The target is a bacterial methylated-DNA-[protein]-cysteine S-methyltransferase DNA binding domain-containing protein.

Target sequence: MKSINSRSTPLVYQFLLQIPKGKVVTYGMIAKQIGCKSARLIGNILHQNPNPQKFPCYKVVNAEGKIAINYAYGGKKEQIKRLKKDGIEVKNDKVNLKKYLWTPKM

Starting nanobody, numbered sequentially along the chain: EVQLVESGGGLVQPGGSLTLSCAASGSISSSGYMAWYRQAPGKKRELVAGIIGDIPIDYMDSVKGRFTISRDNAKNSVYLQMNSLRAEDTAVYYCAALYLGPVIYIYWGQGTLVTVSS

Predicted starting complex, target first:
């Protein structure tokens, strides 16, 4: 729906900028925070990130903590590199959500 | 509270140029979303261009290559440079701000009229 997409995109990128250093979020958490029912829409928006240096899409993992299979901005290796540089451990393509999941106060 | 004030609208010939300005008062995060929308008579309001920080993230297809959105965070202002104007660009142009806080806030300016006519 055009109205949802026109609002969802800027809200996704604004949310990314709020994620603290050393923390990750899930696609579902983003969807909930911006009032969107579709985690798949969130994934599509992140895949089209116009500036991954500014909008830290590397901090988004699935509900099990798994990194993106097809991270558009350098593949799995680049997402892992950026997570590690932010102080986040990655083991077997997963992030420990008990340690690194951010829960925004709303 | 955020207040948005547009300026720079007017009458211009086809092929001409205008620069729209939107000054924001109040607290807007430098990471907030600001955008230009337009509404022609009898038409739905439509997104023209949007920006987060200094990164443009949206342009409507018909304005790509002709319009440029930019932002001066120090002046709390956003701009729309409109070149190669066409009659179809005639509309009231609105500045908008979209802020993700505890709830989603949307702020609108009062609009500035752009008329493209020979």
């Amino acid at each position: 729906m055009k109205s949802i997409n026109s609002r969802s995109t800027p809200l996704v990128y604004q949310f990314l900028l709020q994620i603290p250093k050393g923390k990750v979020v899930t696609y579902g958490m983003i969807a909930k925070q911006i009032g969107c029912k579709s985690a798949r829409l969130i994934g599509n928006i992140l895949h089209q990130n116009p500036n991954p240096q500014k909008f830290p899409c590397y901090k988004v993992v699935n509900a099990e903590g798994k990194i993106a299979i097809n991270y558009a901005y350098g593949g799995k290796k680049e997402q892992i590199k950026r997570l590690k540089k932010d102080g986040i451990e990655v083991k077997n393509d997963k992030v420990n959500l008990k340690k690194y999941l951010w829960t925004p106060k709303m | 509270e955020v207040q948005l004030v547009e300026s720079g609208g007017g009458l211009v010939q086809p092929g001409g140029s205008l620069t729209l300005s939107c000054a924001a008062s109040g607290s807007i995060s430098s990471s907030g979303y600001m955008a230009w929308y337009r509404q022609a008579p009898g038409k739905k309001r439509e997104l023209v261009a949007g920006i987060i920080g200094d990164i443009p993230i949206d342009y409507m297809d018909s304005v790509k290559g002709r319009f440029t959105i930019s932002r001066d965070n120090a002046k709390n202002s956003v701009y729309l440079q409109m070149n190669s104007l066409r009659a179809e660009d005639t509309a009231v142009y609105y500045c908008a701000a979209l802020y993700l806080g505890p709830v989603i806030y949307i702020y609108w300016g009062q609009g500035t009229l752009v008329t493209v006519s020979s």

All structures and binding effects described here are predicted by computation, and none has been measured.

## Round 1: S31D+Y33V

With S31D+Y33V in CDR1, the nanobody is far less likely to bind, by the model. In the starting design, S31 grazes the target's Q14 and L17, while Y33 rests against the target's P10. The variant cannot be placed reliably on the target. Aromatic rings stack well on proline, so losing the tyrosine is a plausible cause, but this round cannot separate the two substitutions. Neither is kept.

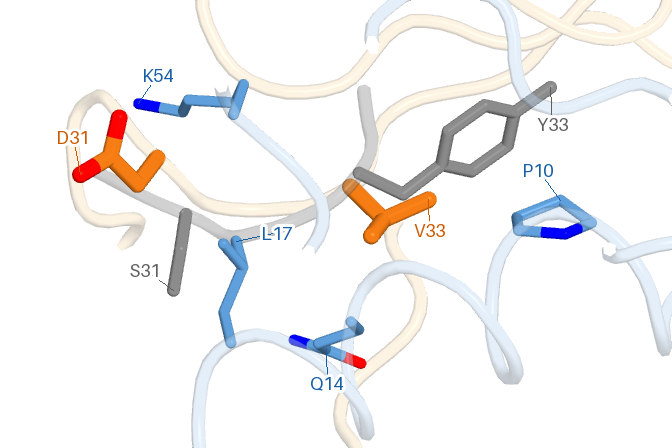
S31D+Y33V near target P10, Q14, L17 and K54, with old side chains in gray, new ones in orange and target residues in blue. The close-ups each come from a single predicted structure, whose polar contacts are dashed; the text counts only contacts that most of the models share.

## Round 2: Y99I

Y99I, in CDR3, comes out ahead in the prediction and becomes part of the best design so far. Tyrosine and isoleucine alike make only glancing contact with target Q14, so the contacts do not explain the gain. A β-branched residue may suit the shape of the loop between binder L98 and L100, both of which engage the target.

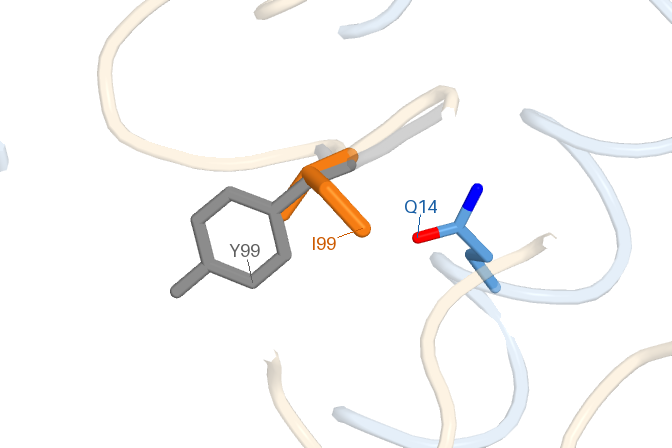
Y99I beside target Q14.

## Round 3: Y33V

On its own, Y33V is expected to reduce affinity sharply, and it is dropped. Tyrosine lies against target P10, whereas the valine variant has no dependable binding mode. Valine is hydrophobic but short, and probably cannot replace the broad face that tyrosine offers the proline ring. This substitution could therefore account for round 1, leaving the effect of S31D unknown.

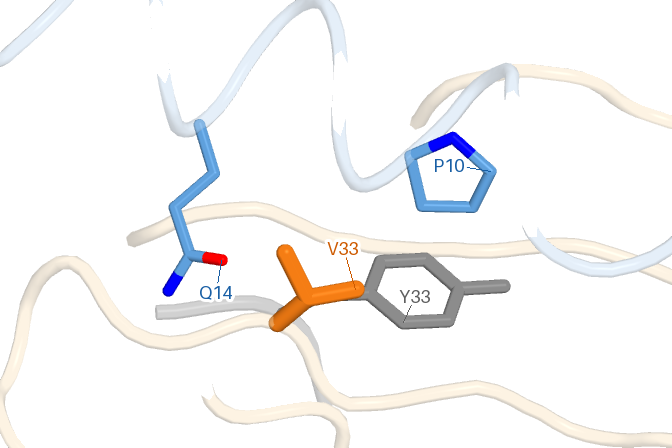
Y33V with target P10 and Q14.

## Round 4: I55V

The CDR2 substitution I55V leaves predicted affinity essentially unchanged. Isoleucine contacts the target loop residues K54 and F55, and valine meets these as well as N51. Elsewhere, binder I57 picks up target Y13 while binder I104 loses target I34. The position seems to tolerate the loss of a methyl group, but with no clear benefit, isoleucine stays.

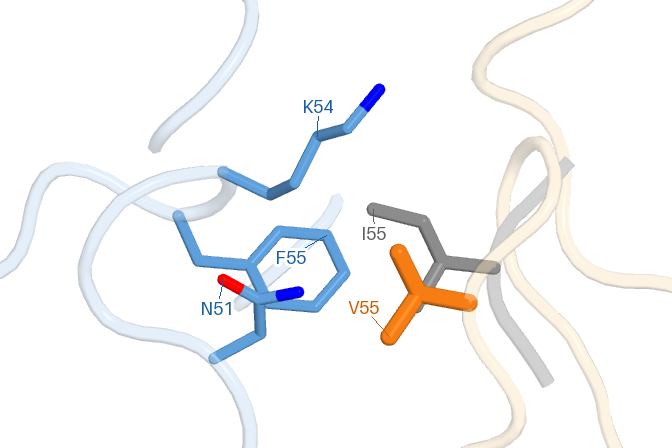
I55V among target N51, K54 and F55.

## Round 5: L98N+I104V

The CDR3 pair L98N+I104V falls far behind in the prediction and is set aside. Binder L98 fits against target R7, P10 and L11 and makes a backbone hydrogen bond to Q14; asparagine retains only L11.

The nanobody also shifts on the target. Its V104 still reaches target L11 and I34, and adds packing and a backbone-to-backbone hydrogen bond with N5. Binder D58 forms a salt bridge with target R7, and binder Y105 meets target K2 and I4, but binder L100 loses its backbone hydrogen bonds to target Q14 and Q18. The new contacts apparently do not make up for the weakened hold on the helix, although neither substitution can be blamed alone.

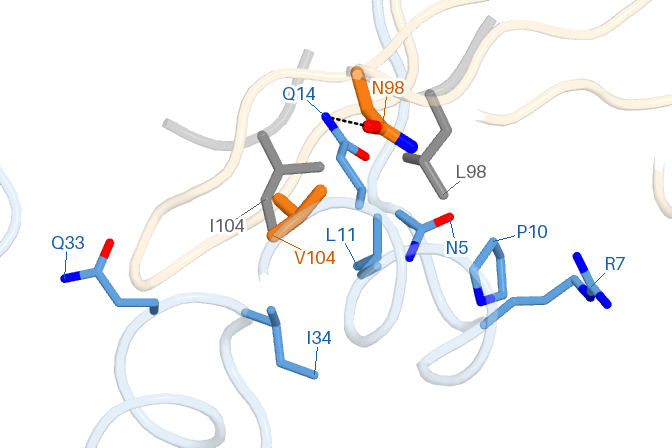
L98N+I104V with target N5, R7, P10, L11, Q14 and I34.

## Round 6: L100I

By the model, L100I makes binding much less likely, so leucine is retained. This CDR3 residue nestles against target L11, Q14 and F15, with backbone hydrogen bonds to Q14 and Q18. With isoleucine, no convincing complex emerges. The two side chains are the same size, which suggests a problem of shape: branching next to the backbone may disturb both the packing and the hydrogen bonding.

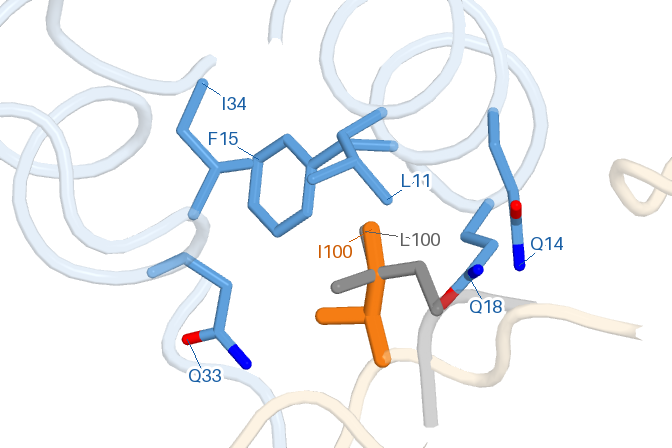
L100I and the surrounding target residues, including L11, Q14, F15 and Q18.

## Round 7: S31M+I104V

S31M+I104V is expected to reduce affinity and is not carried forward. Methionine at binder position 31 lies against target L17, which serine only brushes. At position 104, the shorter valine keeps target L11 but here gives up I34. That lost hydrophobic contact may outweigh the new one, though the two effects are not tested separately.

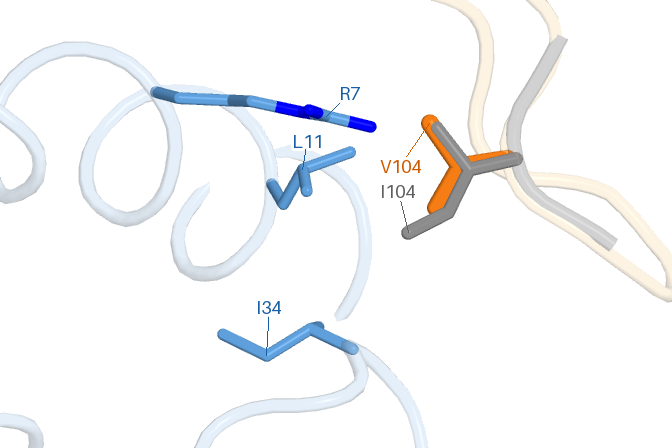
I104V near target R7, L11 and I34.

## Round 8: I104L

I104L comes out far behind the best design so far in the prediction. Isoleucine spans target L11 and I34, while leucine touches only L11. The losses spread further, as binder I57 parts from target P50, binder L98 from target P10, and binder L100 from target L11. The shape of isoleucine appears to help seat the whole interface, and it stays.

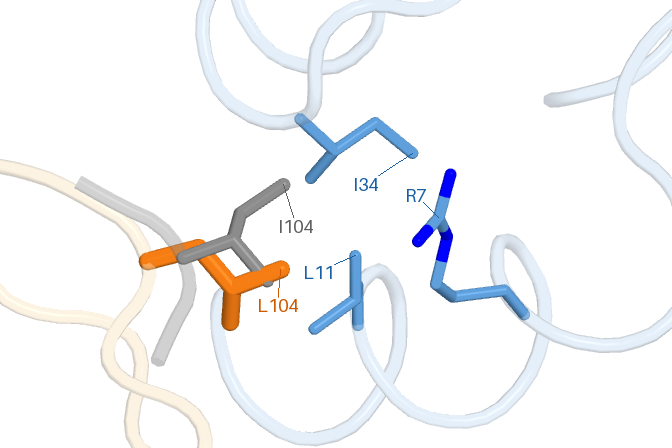
I104L alongside target R7, L11 and I34.

## Round 9: Y33Q

A large drop in affinity is predicted for Y33Q, which is rejected. Where tyrosine covers target P10, glutamine leaves the nanobody without a well-defined position. Glutamine reaches farther than valine but is flexible and polar, so length alone seems a poor substitute for a ring.

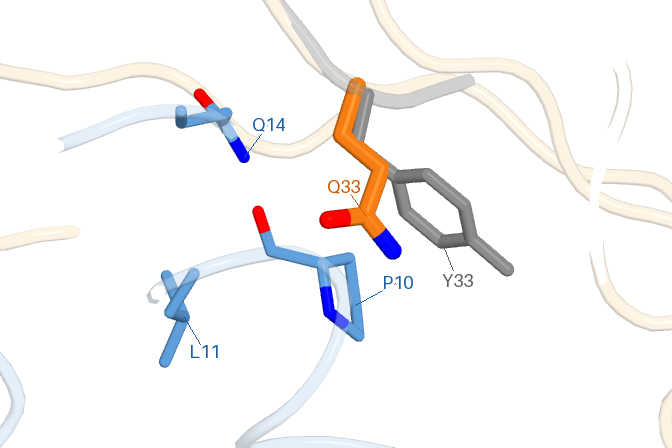
The Y33Q variant superimposed on the earlier design's pose, with target P10, L11 and Q14.

## Round 10: I52Y

The model rates I52Y, in CDR2, as far less likely to bind, and isoleucine remains. Binder I52 sits in a hydrophobic cluster formed by target P10, Y13 and F55. The tyrosine variant yields no trustworthy arrangement to inspect. A reasonable inference is that the space accommodates a compact aliphatic group but not a long, rigid ring with a polar tip.

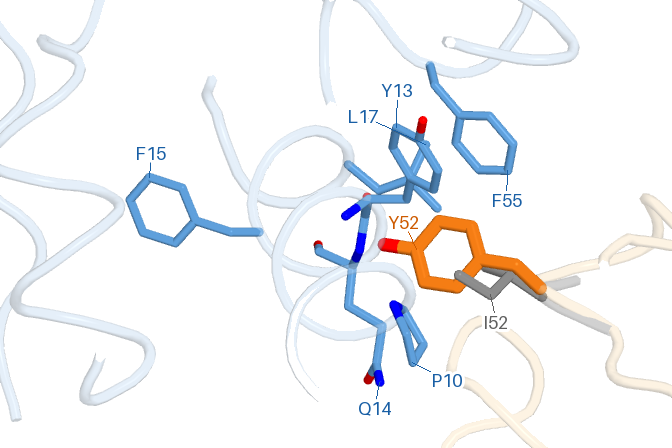
The I52Y variant overlaid on the earlier design's pose, with target residues including P10, Y13 and F55.

## Round 11: L98Y+G101S

L98Y+G101S is expected to reduce affinity greatly, and both substitutions are discarded. Beforehand, binder L98 engages target R7, P10, L11 and Q14, while binder G101 just skims target Q33. Afterward, the model cannot settle on a bound structure. Tyrosine may crowd the helix, or serine may restrict a turn that needs glycine's flexibility; the pair does not reveal which.

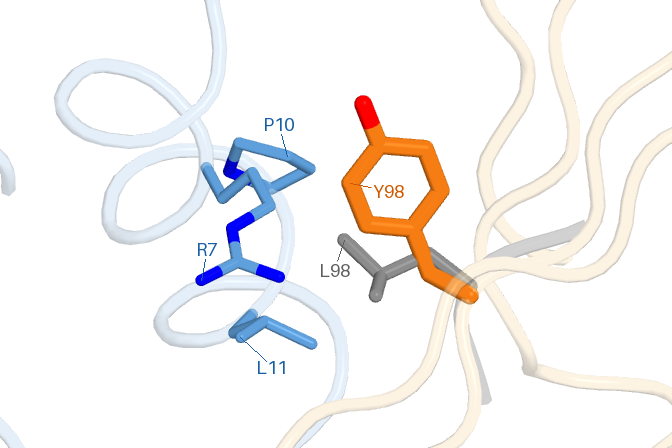
L98Y next to target R7, P10 and L11.

## Round 12: S31N

S31N is expected to enhance affinity, and it joins Y99I in the best design so far. Serine scarcely reaches target Q14 and L17, whereas asparagine settles against L17. The somewhat larger side chain probably closes a small gap at the edge of the interface while remaining polar enough to be comfortable in water.

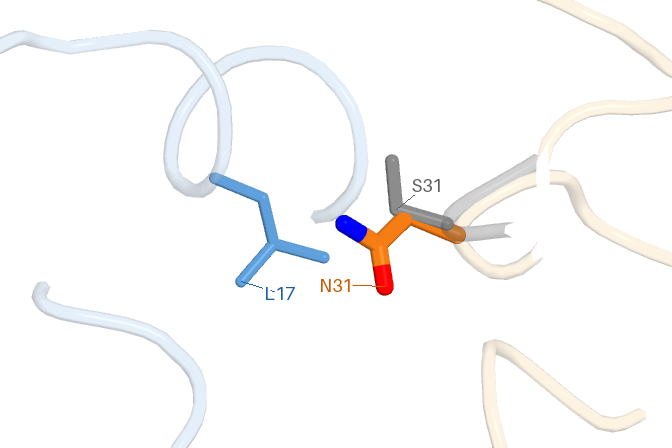
S31N beside target L17.

## Round 13: N31F+I99L

In the prediction, N31F+I99L comes out behind, so binder N31 and I99 are kept. Phenylalanine preserves the contact with target L17 and adds Q18, while leucine, like isoleucine, hardly meets target Q14. These contacts do not account for the decline, and either substitution could be responsible. Touching more of the target does not by itself make a better design.

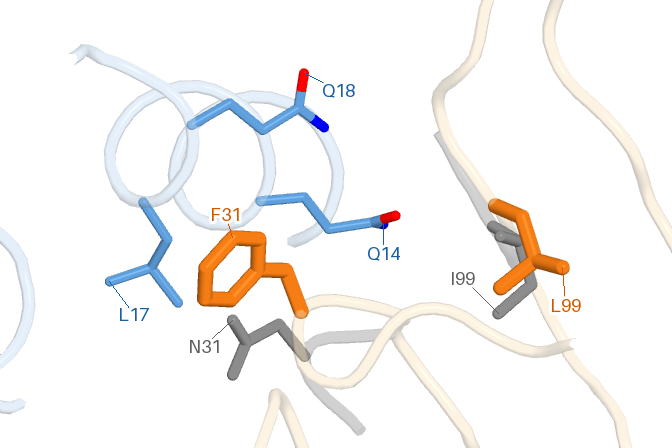
N31F+I99L with target Q14, L17 and Q18.

## Round 14: Y33N

Y33N leaves the nanobody much less likely to bind, by the model, and is not adopted. Once asparagine replaces the tyrosine that rests on target P10, the placement of the nanobody becomes uncertain. Valine, glutamine and asparagine all give this result, consistent with a need for a broad aromatic surface against the proline.

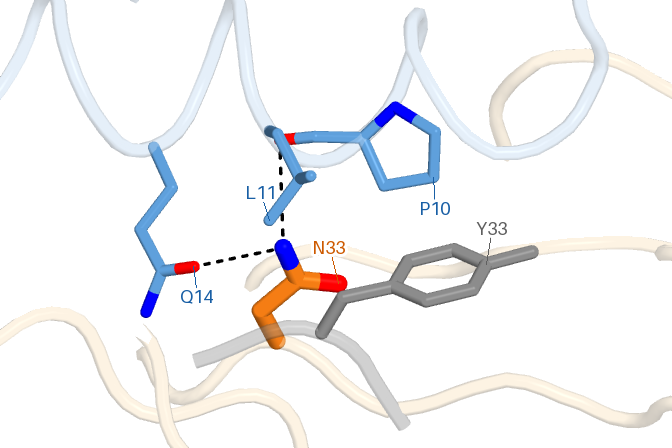
Y33N near target P10, L11 and Q14.

## Round 15: L98T

The prediction puts L98T far behind, and leucine stays. Threonine keeps the backbone hydrogen bond to target Q14 but loses leucine's packing against R7, P10 and L11. Nearby, binder L100 loses its own backbone hydrogen bond to target Q14. The short, polar side chain probably leaves the helix surface uncovered and the loop less well supported.

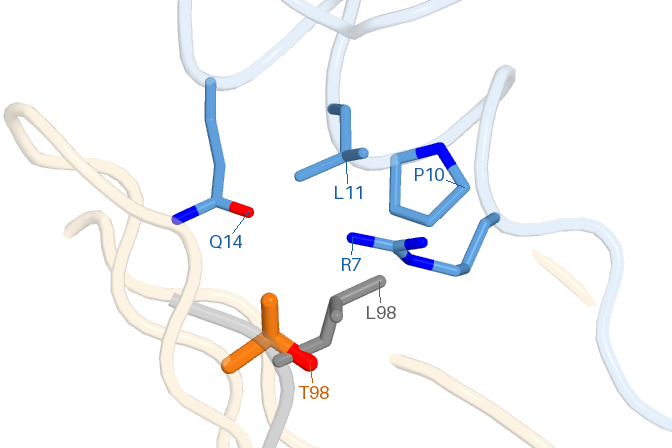
L98T among target R7, P10, L11 and Q14.

## Round 16: L98K

L98K is expected to reduce affinity steeply and is also dropped. Lysine holds on to target L11 and the backbone hydrogen bond to Q14, but lacks leucine's contacts with R7 and P10. Its positive charge may be unwelcome near the target's arginine. Taken with the threonine result, this suggests that the backbone bond is insufficient without a well-fitted hydrophobic side chain.

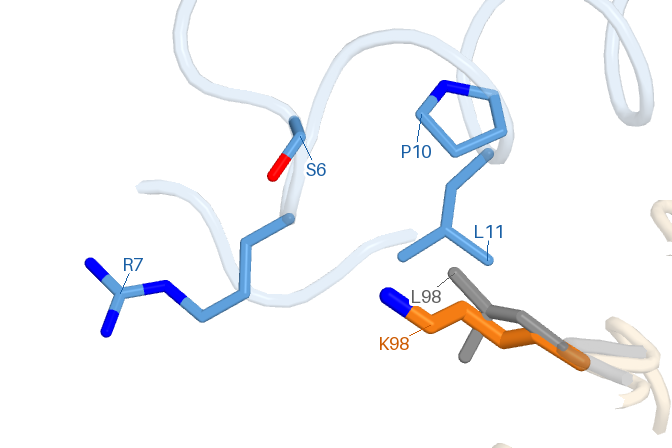
L98K with target S6, R7, P10 and L11.

## Round 17: G32N+I106E

With G32N+I106E, the nanobody is more likely to bind, by the model, and both substitutions enter the best design so far. In CDR1, glycine's marginal contact with target Q14 gives way to a hydrogen bond from asparagine. In CDR3, isoleucine only brushes target R7, whereas glutamate forms a salt bridge with it. Each new side chain complements a polar partner, but their shares of the gain are unknown.

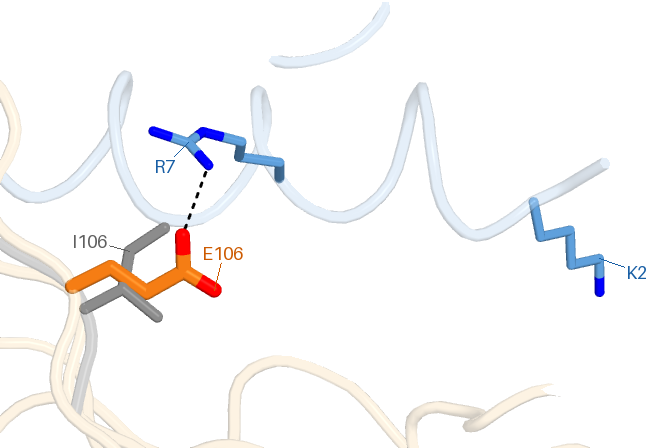
I106E near target K2 and R7.

## Round 18: I99V

I99V comes out about level in the prediction, so isoleucine is retained. Either residue makes only slight contact with target Q14. Their similar performance fits the idea that β-branching suits this part of the loop, without establishing it.

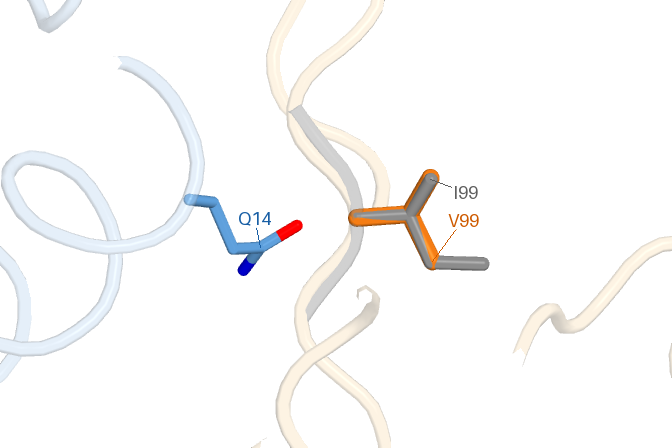
I99V beside target Q14.

## The resulting design

The best design overall is that of round 17, which carries S31N+G32N+Y99I+I106E. It comes out far ahead of the starting nanobody in the prediction, and its interface is modelled with confidence.

Final sequence: EVQLVESGGGLVQPGGSLTLSCAASGSISSNNYMAWYRQAPGKKRELVAGIIGDIPIDYMDSVKGRFTISRDNAKNSVYLQMNSLRAEDTAVYYCAALILGPVIYEYWGQGTLVTVSS

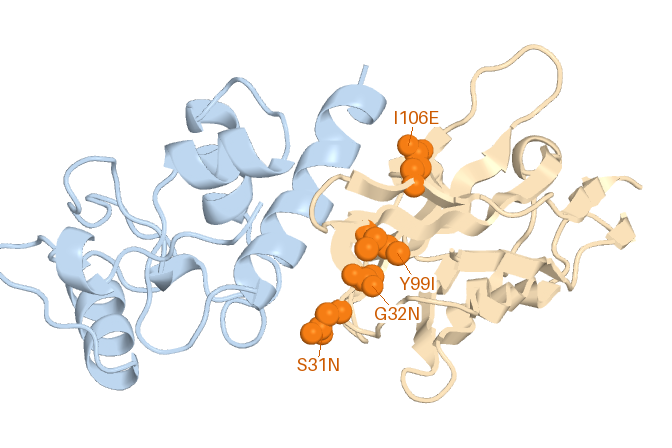
The whole final complex, with the target in pale blue, the binder in pale orange and the side chains of S31N+G32N+Y99I+I106E as orange spheres.

## What the target asks of a binder

The predictions favor a closely fitted, largely hydrophobic surface along the target's helical stretch from R7 to Q18. On the binder, this means tyrosine at 33 against target P10, and isoleucine at 52 among target P10, Y13 and F55. In CDR3, it means leucine at 98 against target R7 and L11, leucine at 100 against target L11 and F15, and isoleucine at 104 bridging target L11 and I34. The leucines also hold the loop to target Q14 through backbone hydrogen bonds, with L100 reaching target Q18 as well. Binder I55 and I57 extend the surface over target F55, and valine serves about equally at 55.

Around this core, the predictions favor asparagine at binder position 31 against target L17, and isoleucine or valine at 99. They also favor, as a pair, asparagine at 32 to hydrogen-bond with target Q14 and glutamate at 106 to meet the charge of target R7.

The substitutions to avoid, by the model, lie mainly in the binder's core: smaller nonaromatic residues at 33, a bulky ring at 52, and polar or charged residues at 98. Even exchanging leucine and isoleucine at 100 or 104 carries a large predicted cost, so this target appears to select for side-chain shape as well as hydrophobicity.